The target is the IIB component of a lichenan-specific phosphotransferase system from Bacillota, part of the machinery that phosphorylates sugars as they enter the cell. The site covers the end of a helix, the turn that follows it, and neighbouring loops and strands near the N-terminus. The binder is a 118-residue nanobody.

Target sequence: MGKRRIMLACVAGMSTSLLVSKMQKAAQEKNMDIEIFAVPAPEAMEEIKKELVDAVLLGPQVRFMEPDFKQQLEPQGIVVGVIPMLDYGMMNGSKVLEFAVNLLEK

Starting nanobody: QVQLVETGGGLVQPGGSLKLSCAASGSISSFRVVGWYRQAPGKQRELVATMNREGETYSEDSVKGRFTISRDNAKNTVYLQMNSLKPEDTAVYYCNARIRYGAEYTYWGQGTQVTVSS

Every complex here is modelled, so structures and binding outcomes alike are predictions, not measurements. Numbering runs sequentially along each chain, with no antibody scheme, and residues belong to the nanobody unless marked as the target's.

At the start, CDR2 lies over the helix end, where Thr50 and Asn52 hydrogen bond to the backbone of target Pro75 and Glu74, respectively. Val33, Leu47 and Tyr58 surround target Gln76. Arg32 in CDR1 forms a salt bridge with target Asp54, and CDR3 reaches target Leu52 and the N-terminus. This design is the first parent, the running best from which each mutant is made.

The first mutant changes Glu56 to Lys, Arg98 to Gln, Tyr101 to Asn and Tyr105 to Gln, and is predicted to weaken binding greatly. It has no reliable pose. In the parent, Tyr101 lies against target Arg4, Asp54, Val79 and Leu104, and Tyr105 covers target Met1 and Gly2. Small amides may not replace that packing, though the other mutations could matter as much.

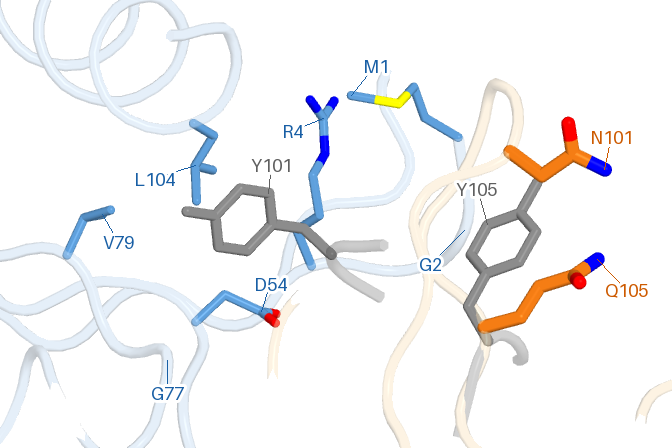
Tyr101 to Asn and Tyr105 to Gln near target Met1, Arg4 and Val79, with old side chains gray, new ones orange and target residues blue. Only one of the repeated predictions is pictured each time, with dashes for its possible hydrogen bonds; only those that persist from model to model count as bonds in the text.

With Thr50 to Phe, Glu56 to Leu and Thr57 to Phe, the modelled interface deteriorates sharply. The nanobody's placement becomes uncertain. Phenylalanine lacks the hydroxyl that Thr50 offers the backbone of target Pro75, and its ring may crowd target Gln76.

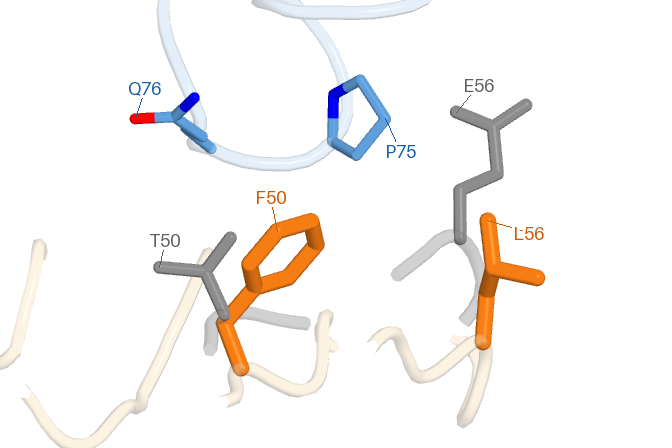
Thr50 to Phe and Glu56 to Leu beside target Pro75 and Gln76.

Changing Arg32 to Lys, Asn52 to Ile and Arg98 to Ser is predicted to weaken binding severely, and no dependable pose emerges. Lysine keeps the charge facing target Asp54, but an isoleucine side chain cannot hydrogen bond to target Glu74. Serine is probably too short to reach target Leu52 and Gln76 as Arg98 does.

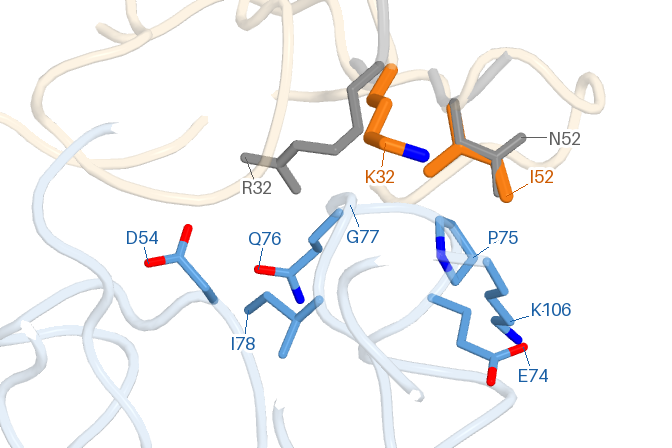
Arg32 to Lys and Asn52 to Ile near target Asp54, Glu74 and Pro75.

Next come Arg32 to Leu and Tyr101 to Arg, and the modelled interface improves. Leu32 rests on target Gly77, giving up a hydrogen bond there and the salt bridge to target Asp54. Arg101 lies against that aspartate and bonds to the backbone of target Gly77, Leu104 and Lys106. Its guanidinium group suits exposed carbonyls, which may outweigh the losses, including the backbone bonds from Gly102 and Ala103. Neither mutation is tested alone, and both pass into the new parent.

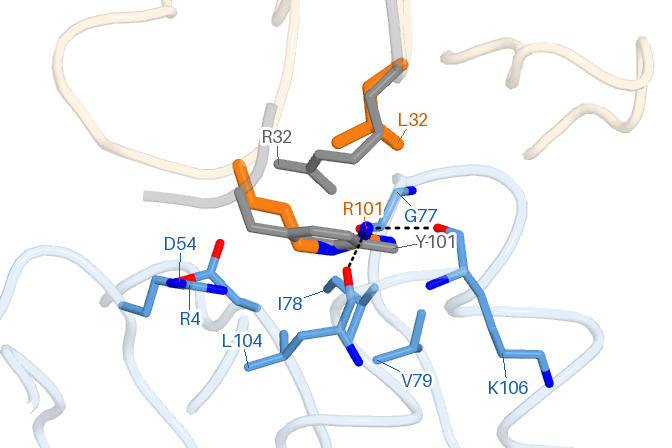
Tyr101 to Arg and Arg32 to Leu with target Asp54, Gly77, Leu104 and Lys106.

A mutant carrying Val33 to His, Glu56 to Tyr, Thr57 to Ile and Gly102 to Asp is predicted to weaken binding substantially. The nanobody shifts: position 33 leaves target Gln76 to hydrogen bond with target Glu47, and Tyr56 meets target Lys50 and Leu52. Thr50 and Asn52 lose their bonds to the helix end, and the new contacts apparently do not compensate.

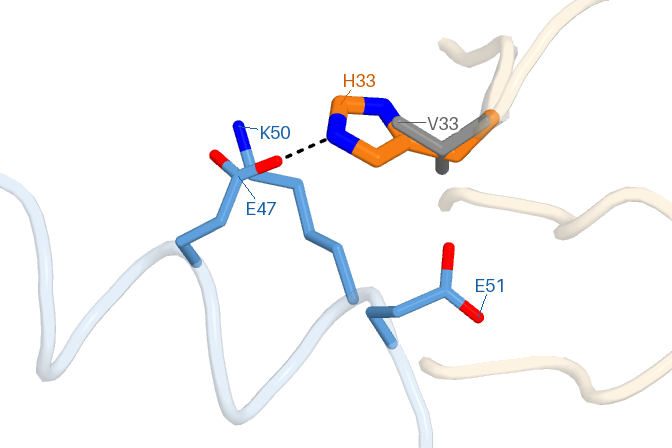
Val33 to His beside target Glu47, Lys50 and Glu51, with the parent overlaid on the mutant's pose.

After Met51 to Tyr, Thr57 to Leu and Tyr58 to Arg, the modelled interface deteriorates markedly. Arg58 keeps the tyrosine's contact with target Gln72 and Pro75 but not Gln76, and Asn52 loses its bond to target Glu74. Tyr51 and Leu57 make no lasting contact, so any effect of theirs is probably indirect.

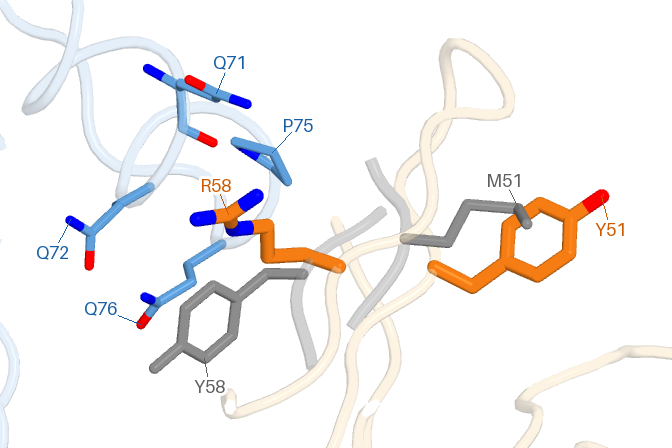
Tyr58 to Arg and Met51 to Tyr with target Gln72, Pro75 and Gln76.

Pairing Asn52 to His with Gly102 to Ile is predicted to weaken binding considerably. His52 only grazes target Glu74 and Pro75, without the asparagine's hydrogen bond, and Ile102 adds little contact. Arg98 gains a bond to the backbone of target Val53, but Tyr58 leaves target Gln76 and Arg101 loses its bond to target Leu104, suggesting a wider disturbance.

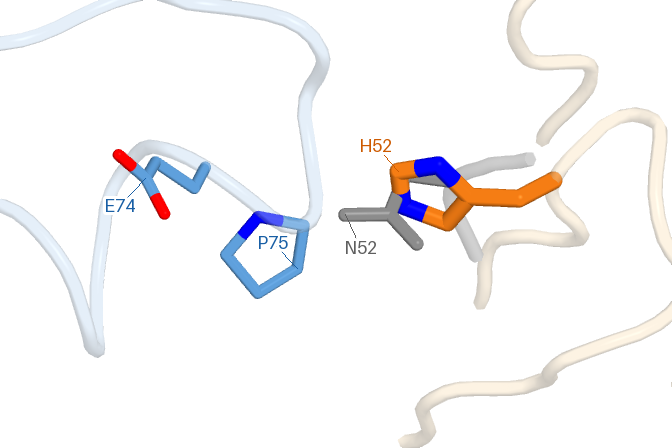
Asn52 to His beside target Glu74 and Pro75.

The mutations Thr50 to Ser, Asn52 to Ser, Arg98 to Ile and Arg101 to Met make the modelled interface deteriorate severely, leaving no trustworthy pose. In this parent, Arg98 forms a salt bridge with target Asp54 and Arg101 donates hydrogen bonds to the target backbone. Nonpolar side chains can do neither, which plausibly contributes.

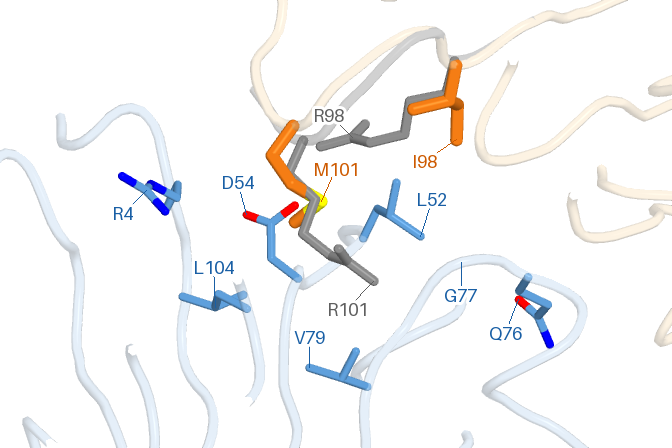
Arg101 to Met and Arg98 to Ile near target Leu52, Asp54 and Gly77.

Together, Leu32 to Tyr, Asn52 to Arg, Glu56 to Tyr and Gly102 to Asn are predicted to weaken binding greatly. The complex has no well-defined arrangement. Every replacement is larger, so crowding around target Glu74, Pro75 and Gly77 is a possible cause.

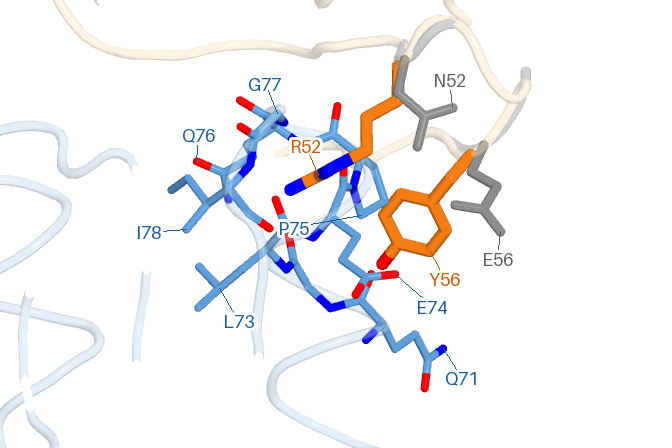
Asn52 to Arg and Glu56 to Tyr along target Gln71 through Ile78.

With Leu32 to Gly and Thr50 to Met, the modelled interface deteriorates heavily and the pose is uncertain. Glycine removes the side chain resting on target Gly77, while methionine cannot donate threonine's hydrogen bond to target Pro75. Either loss could be responsible.

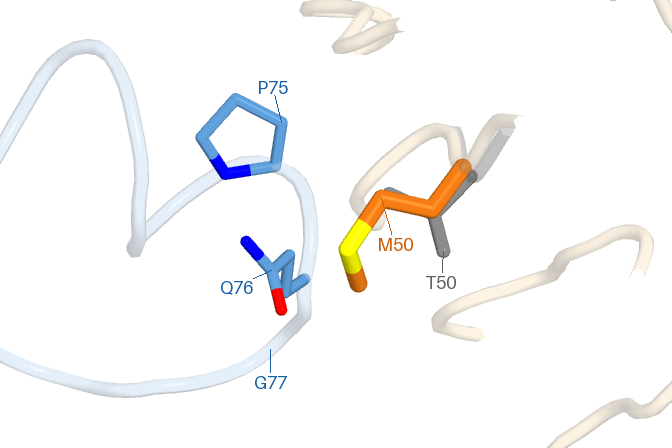
Thr50 to Met beside target Pro75, Gln76 and Gly77.

Mutating Met51 to Gln, Arg101 to Gly and Gly102 to Phe is predicted to weaken binding sharply. No convincing pose remains. The side chain bonding to target Gly77, Leu104 and Lys106 is gone, and moving the glycine may change how CDR3 turns.

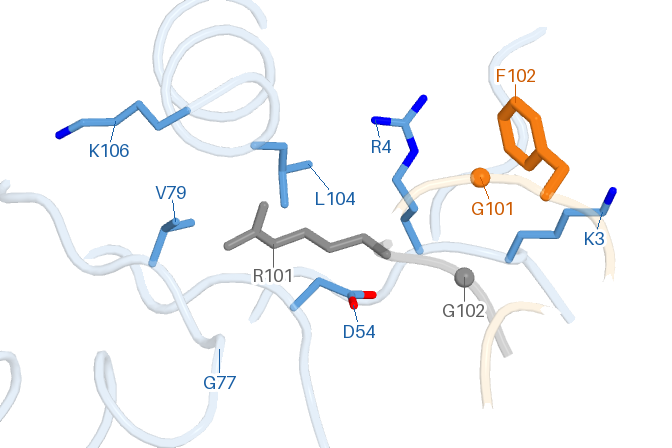
Arg101 to Gly and Gly102 to Phe near target Lys3, Asp54 and Leu104.

For Thr50 to Gln with Gly102 to Tyr, the modelled interface deteriorates greatly, and the nanobody cannot be placed reliably. Glutamine can donate a hydrogen bond but may be too long for the gap to target Pro75. Gly102 only brushes target Lys3 and Asp54, so its value may lie in the backbone angles it allows.

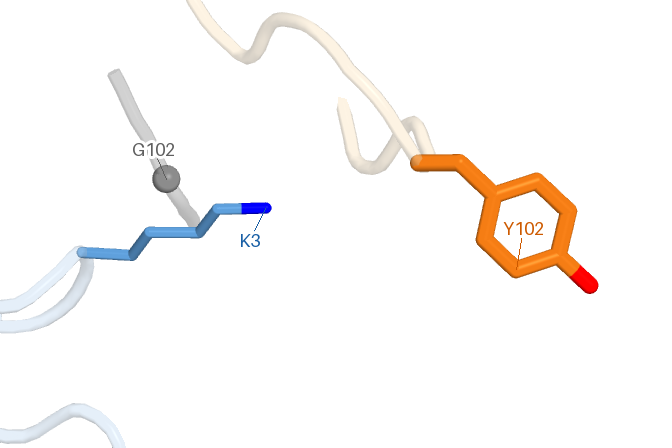
Gly102 to Tyr beside target Lys3.

The combination of Glu54 to Lys, Glu56 to Ser and Thr106 to Gln leaves predicted binding essentially unchanged. Ser56 still touches target Pro75 and removes a negative charge close to target Glu74. Lys54 stays off the target, and Gln106 just skims target Leu52. The repulsion therefore seems to cost little, and the parent is retained.

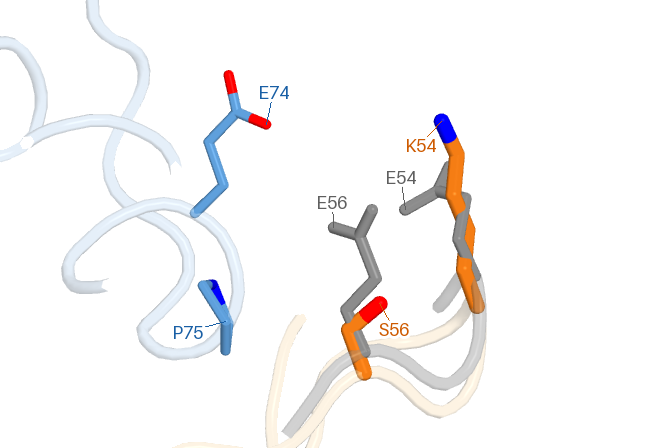
Glu56 to Ser and Glu54 to Lys with target Glu74 and Pro75.

A mutant with Leu32 to Thr, Val33 to Asp, Tyr58 to Gln and Glu104 to Lys is predicted to weaken binding severely. Its pose is unresolved. Aspartate puts a charge where valine meets target Gln76, and glutamine removes the ring lying across target Gln72, Pro75 and Gln76. Both changes could undermine packing at the helix end.

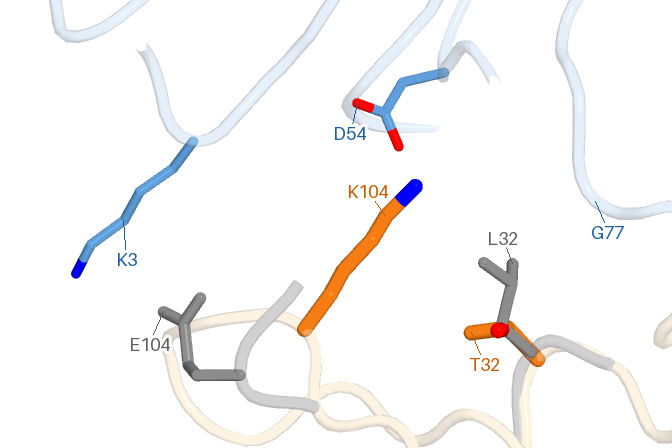
Glu104 to Lys and Leu32 to Thr near target Lys3, Asp54 and Gly77.

With Val34 to Met, Ala103 to Gly and Thr106 to Gln, the modelled interface improves. Positions 34 and 106 have no persistent target contact before or after, and Gly103 only grazes target Gly2 and Lys3, so their own contacts do not explain the gain. The Gly102 backbone does regain its bond to target Asp54, perhaps because CDR3 bends more freely. This mutant becomes the parent.

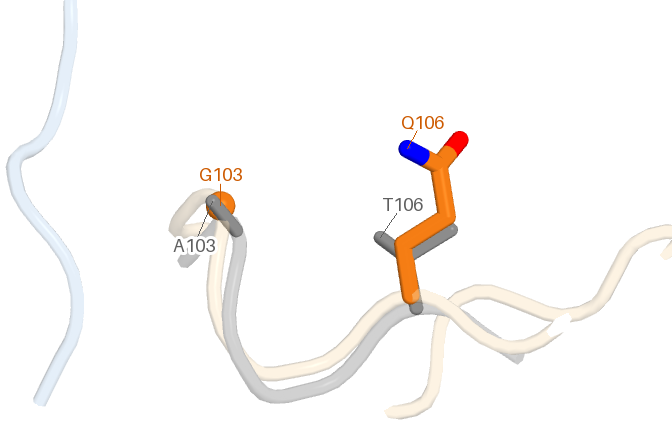
Ala103 to Gly and Thr106 to Gln in the nanobody.

Changing Val33 to Ala, Arg101 to Tyr, Glu104 to Ile and Tyr105 to Arg is predicted to strengthen binding, and all four mutations are carried forward. The pose shifts. Position 104 leaves target Gly2, and the isoleucine settles against target Leu52 and Asp54, its backbone bonding to the aspartate. Tyr101 gives up the arginine's bonds and covers target Met1, which position 105 now hardly reaches. Tyr101 and Gly103 form main-chain hydrogen bonds with target Gly2, as Asn52 does with target Pro75. Ala33 stays on target Gln76, while Leu32, Glu56 and Tyr58 lose some packing. Backbone pairing and nonpolar contact with target Leu52 may explain the gain, but no single mutation can be credited.

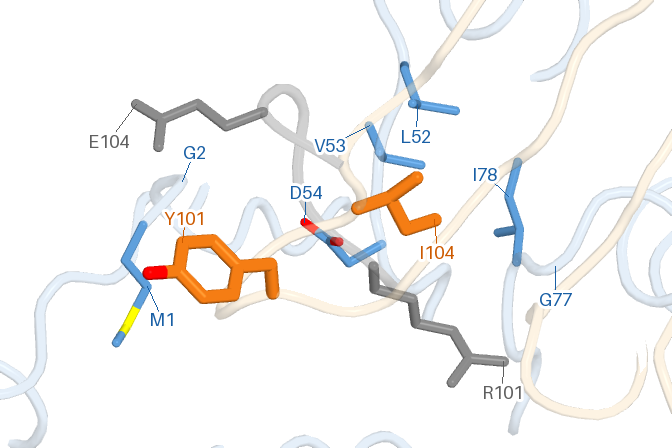
Arg101 to Tyr and Glu104 to Ile near target Met1, Gly2, Leu52 and Asp54, with the parent overlaid on the mutant's pose.

After Ala33 to Asp, Arg98 to Tyr, Tyr101 to Phe and Ile104 to Ala, the modelled interface deteriorates drastically, with no reliable pose. Likely contributors are a charge against target Gln76, loss of the Arg98 bond to that residue's backbone, and less nonpolar surface to cover target Leu52.

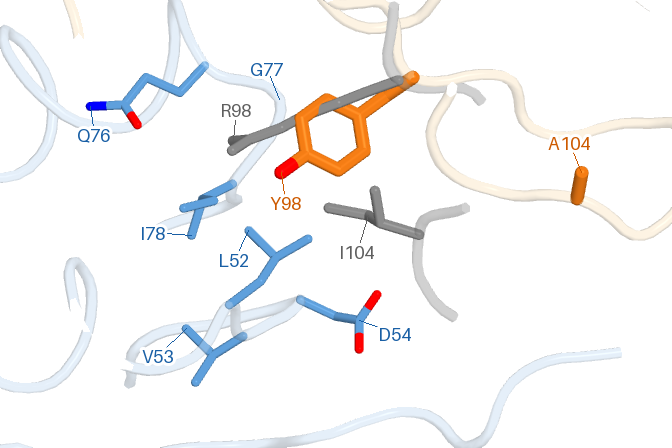
Arg98 to Tyr and Ile104 to Ala near target Leu52, Asp54 and Gln76.

Combining Thr50 to Ile with Arg98 to Leu is predicted to weaken binding greatly, and the placement is again uncertain. Both side chains could still pack, but neither can donate the parent's hydrogen bonds to the backbone of target Pro75 and Gln76. Packing alone appears insufficient here.

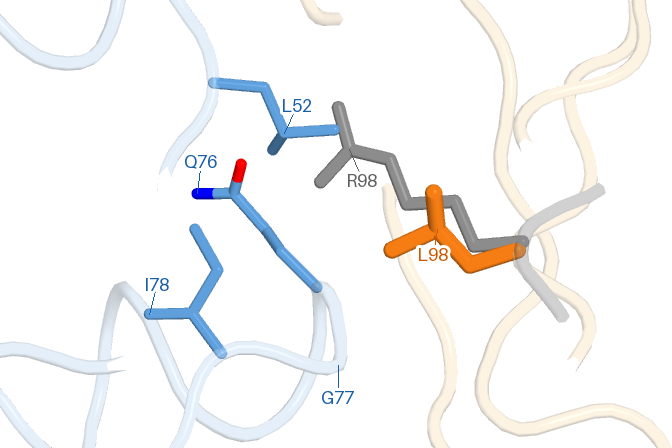
Arg98 to Leu beside target Leu52, Gln76 and Gly77.

The best design is the last parent, which is predicted to bind far more strongly than the start. It carries Arg32 to Leu, Val33 to Ala, Val34 to Met, Ala103 to Gly, Glu104 to Ile, Tyr105 to Arg and Thr106 to Gln, with position 101 back at tyrosine. Its interface is modelled with confidence, and also shows Arg100 bonding to the backbone of target Leu104 and Gln106 resting on target Leu52.

Final nanobody: QVQLVETGGGLVQPGGSLKLSCAASGSISSFLAMGWYRQAPGKQRELVATMNREGETYSEDSVKGRFTISRDNAKNTVYLQMNSLKPEDTAVYYCNARIRYGGIRQYWGQGTQVTVSS

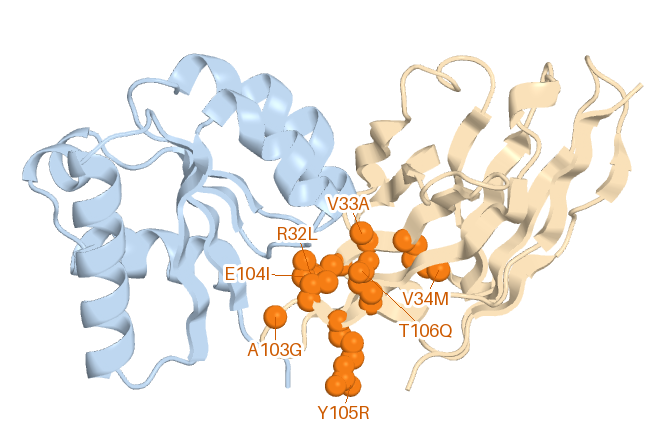
The whole final complex, with the target pale blue, the nanobody pale orange and side chains that differ from the start as orange spheres.

For this target, the predictions favor hydrogen bond donors of the right reach facing the exposed backbone of target Glu74, Pro75 and Gln76, supplied by Asn52, Thr50 and Arg98. Around them they favor uncharged packing, from a small nonpolar residue at 33, Leu47 and an aromatic ring at 58. In CDR3 they favor glycines at 102 and 103, backbone pairing with target Gly2, and an aliphatic residue at 104 against target Leu52. Position 101 depends on the pose, with arginine reaching backbone carbonyls in one and tyrosine covering target Met1 in the other.

The predictions disfavor aspartate or histidine at 33, loss of the ring at 58, a side chain at 102, and replacement of Thr50, Asn52 or Arg98, even by other polar residues. Every mutant with such a change is predicted to bind far more weakly, although each also carries other mutations, so these cautions rest on recurring patterns rather than isolated tests.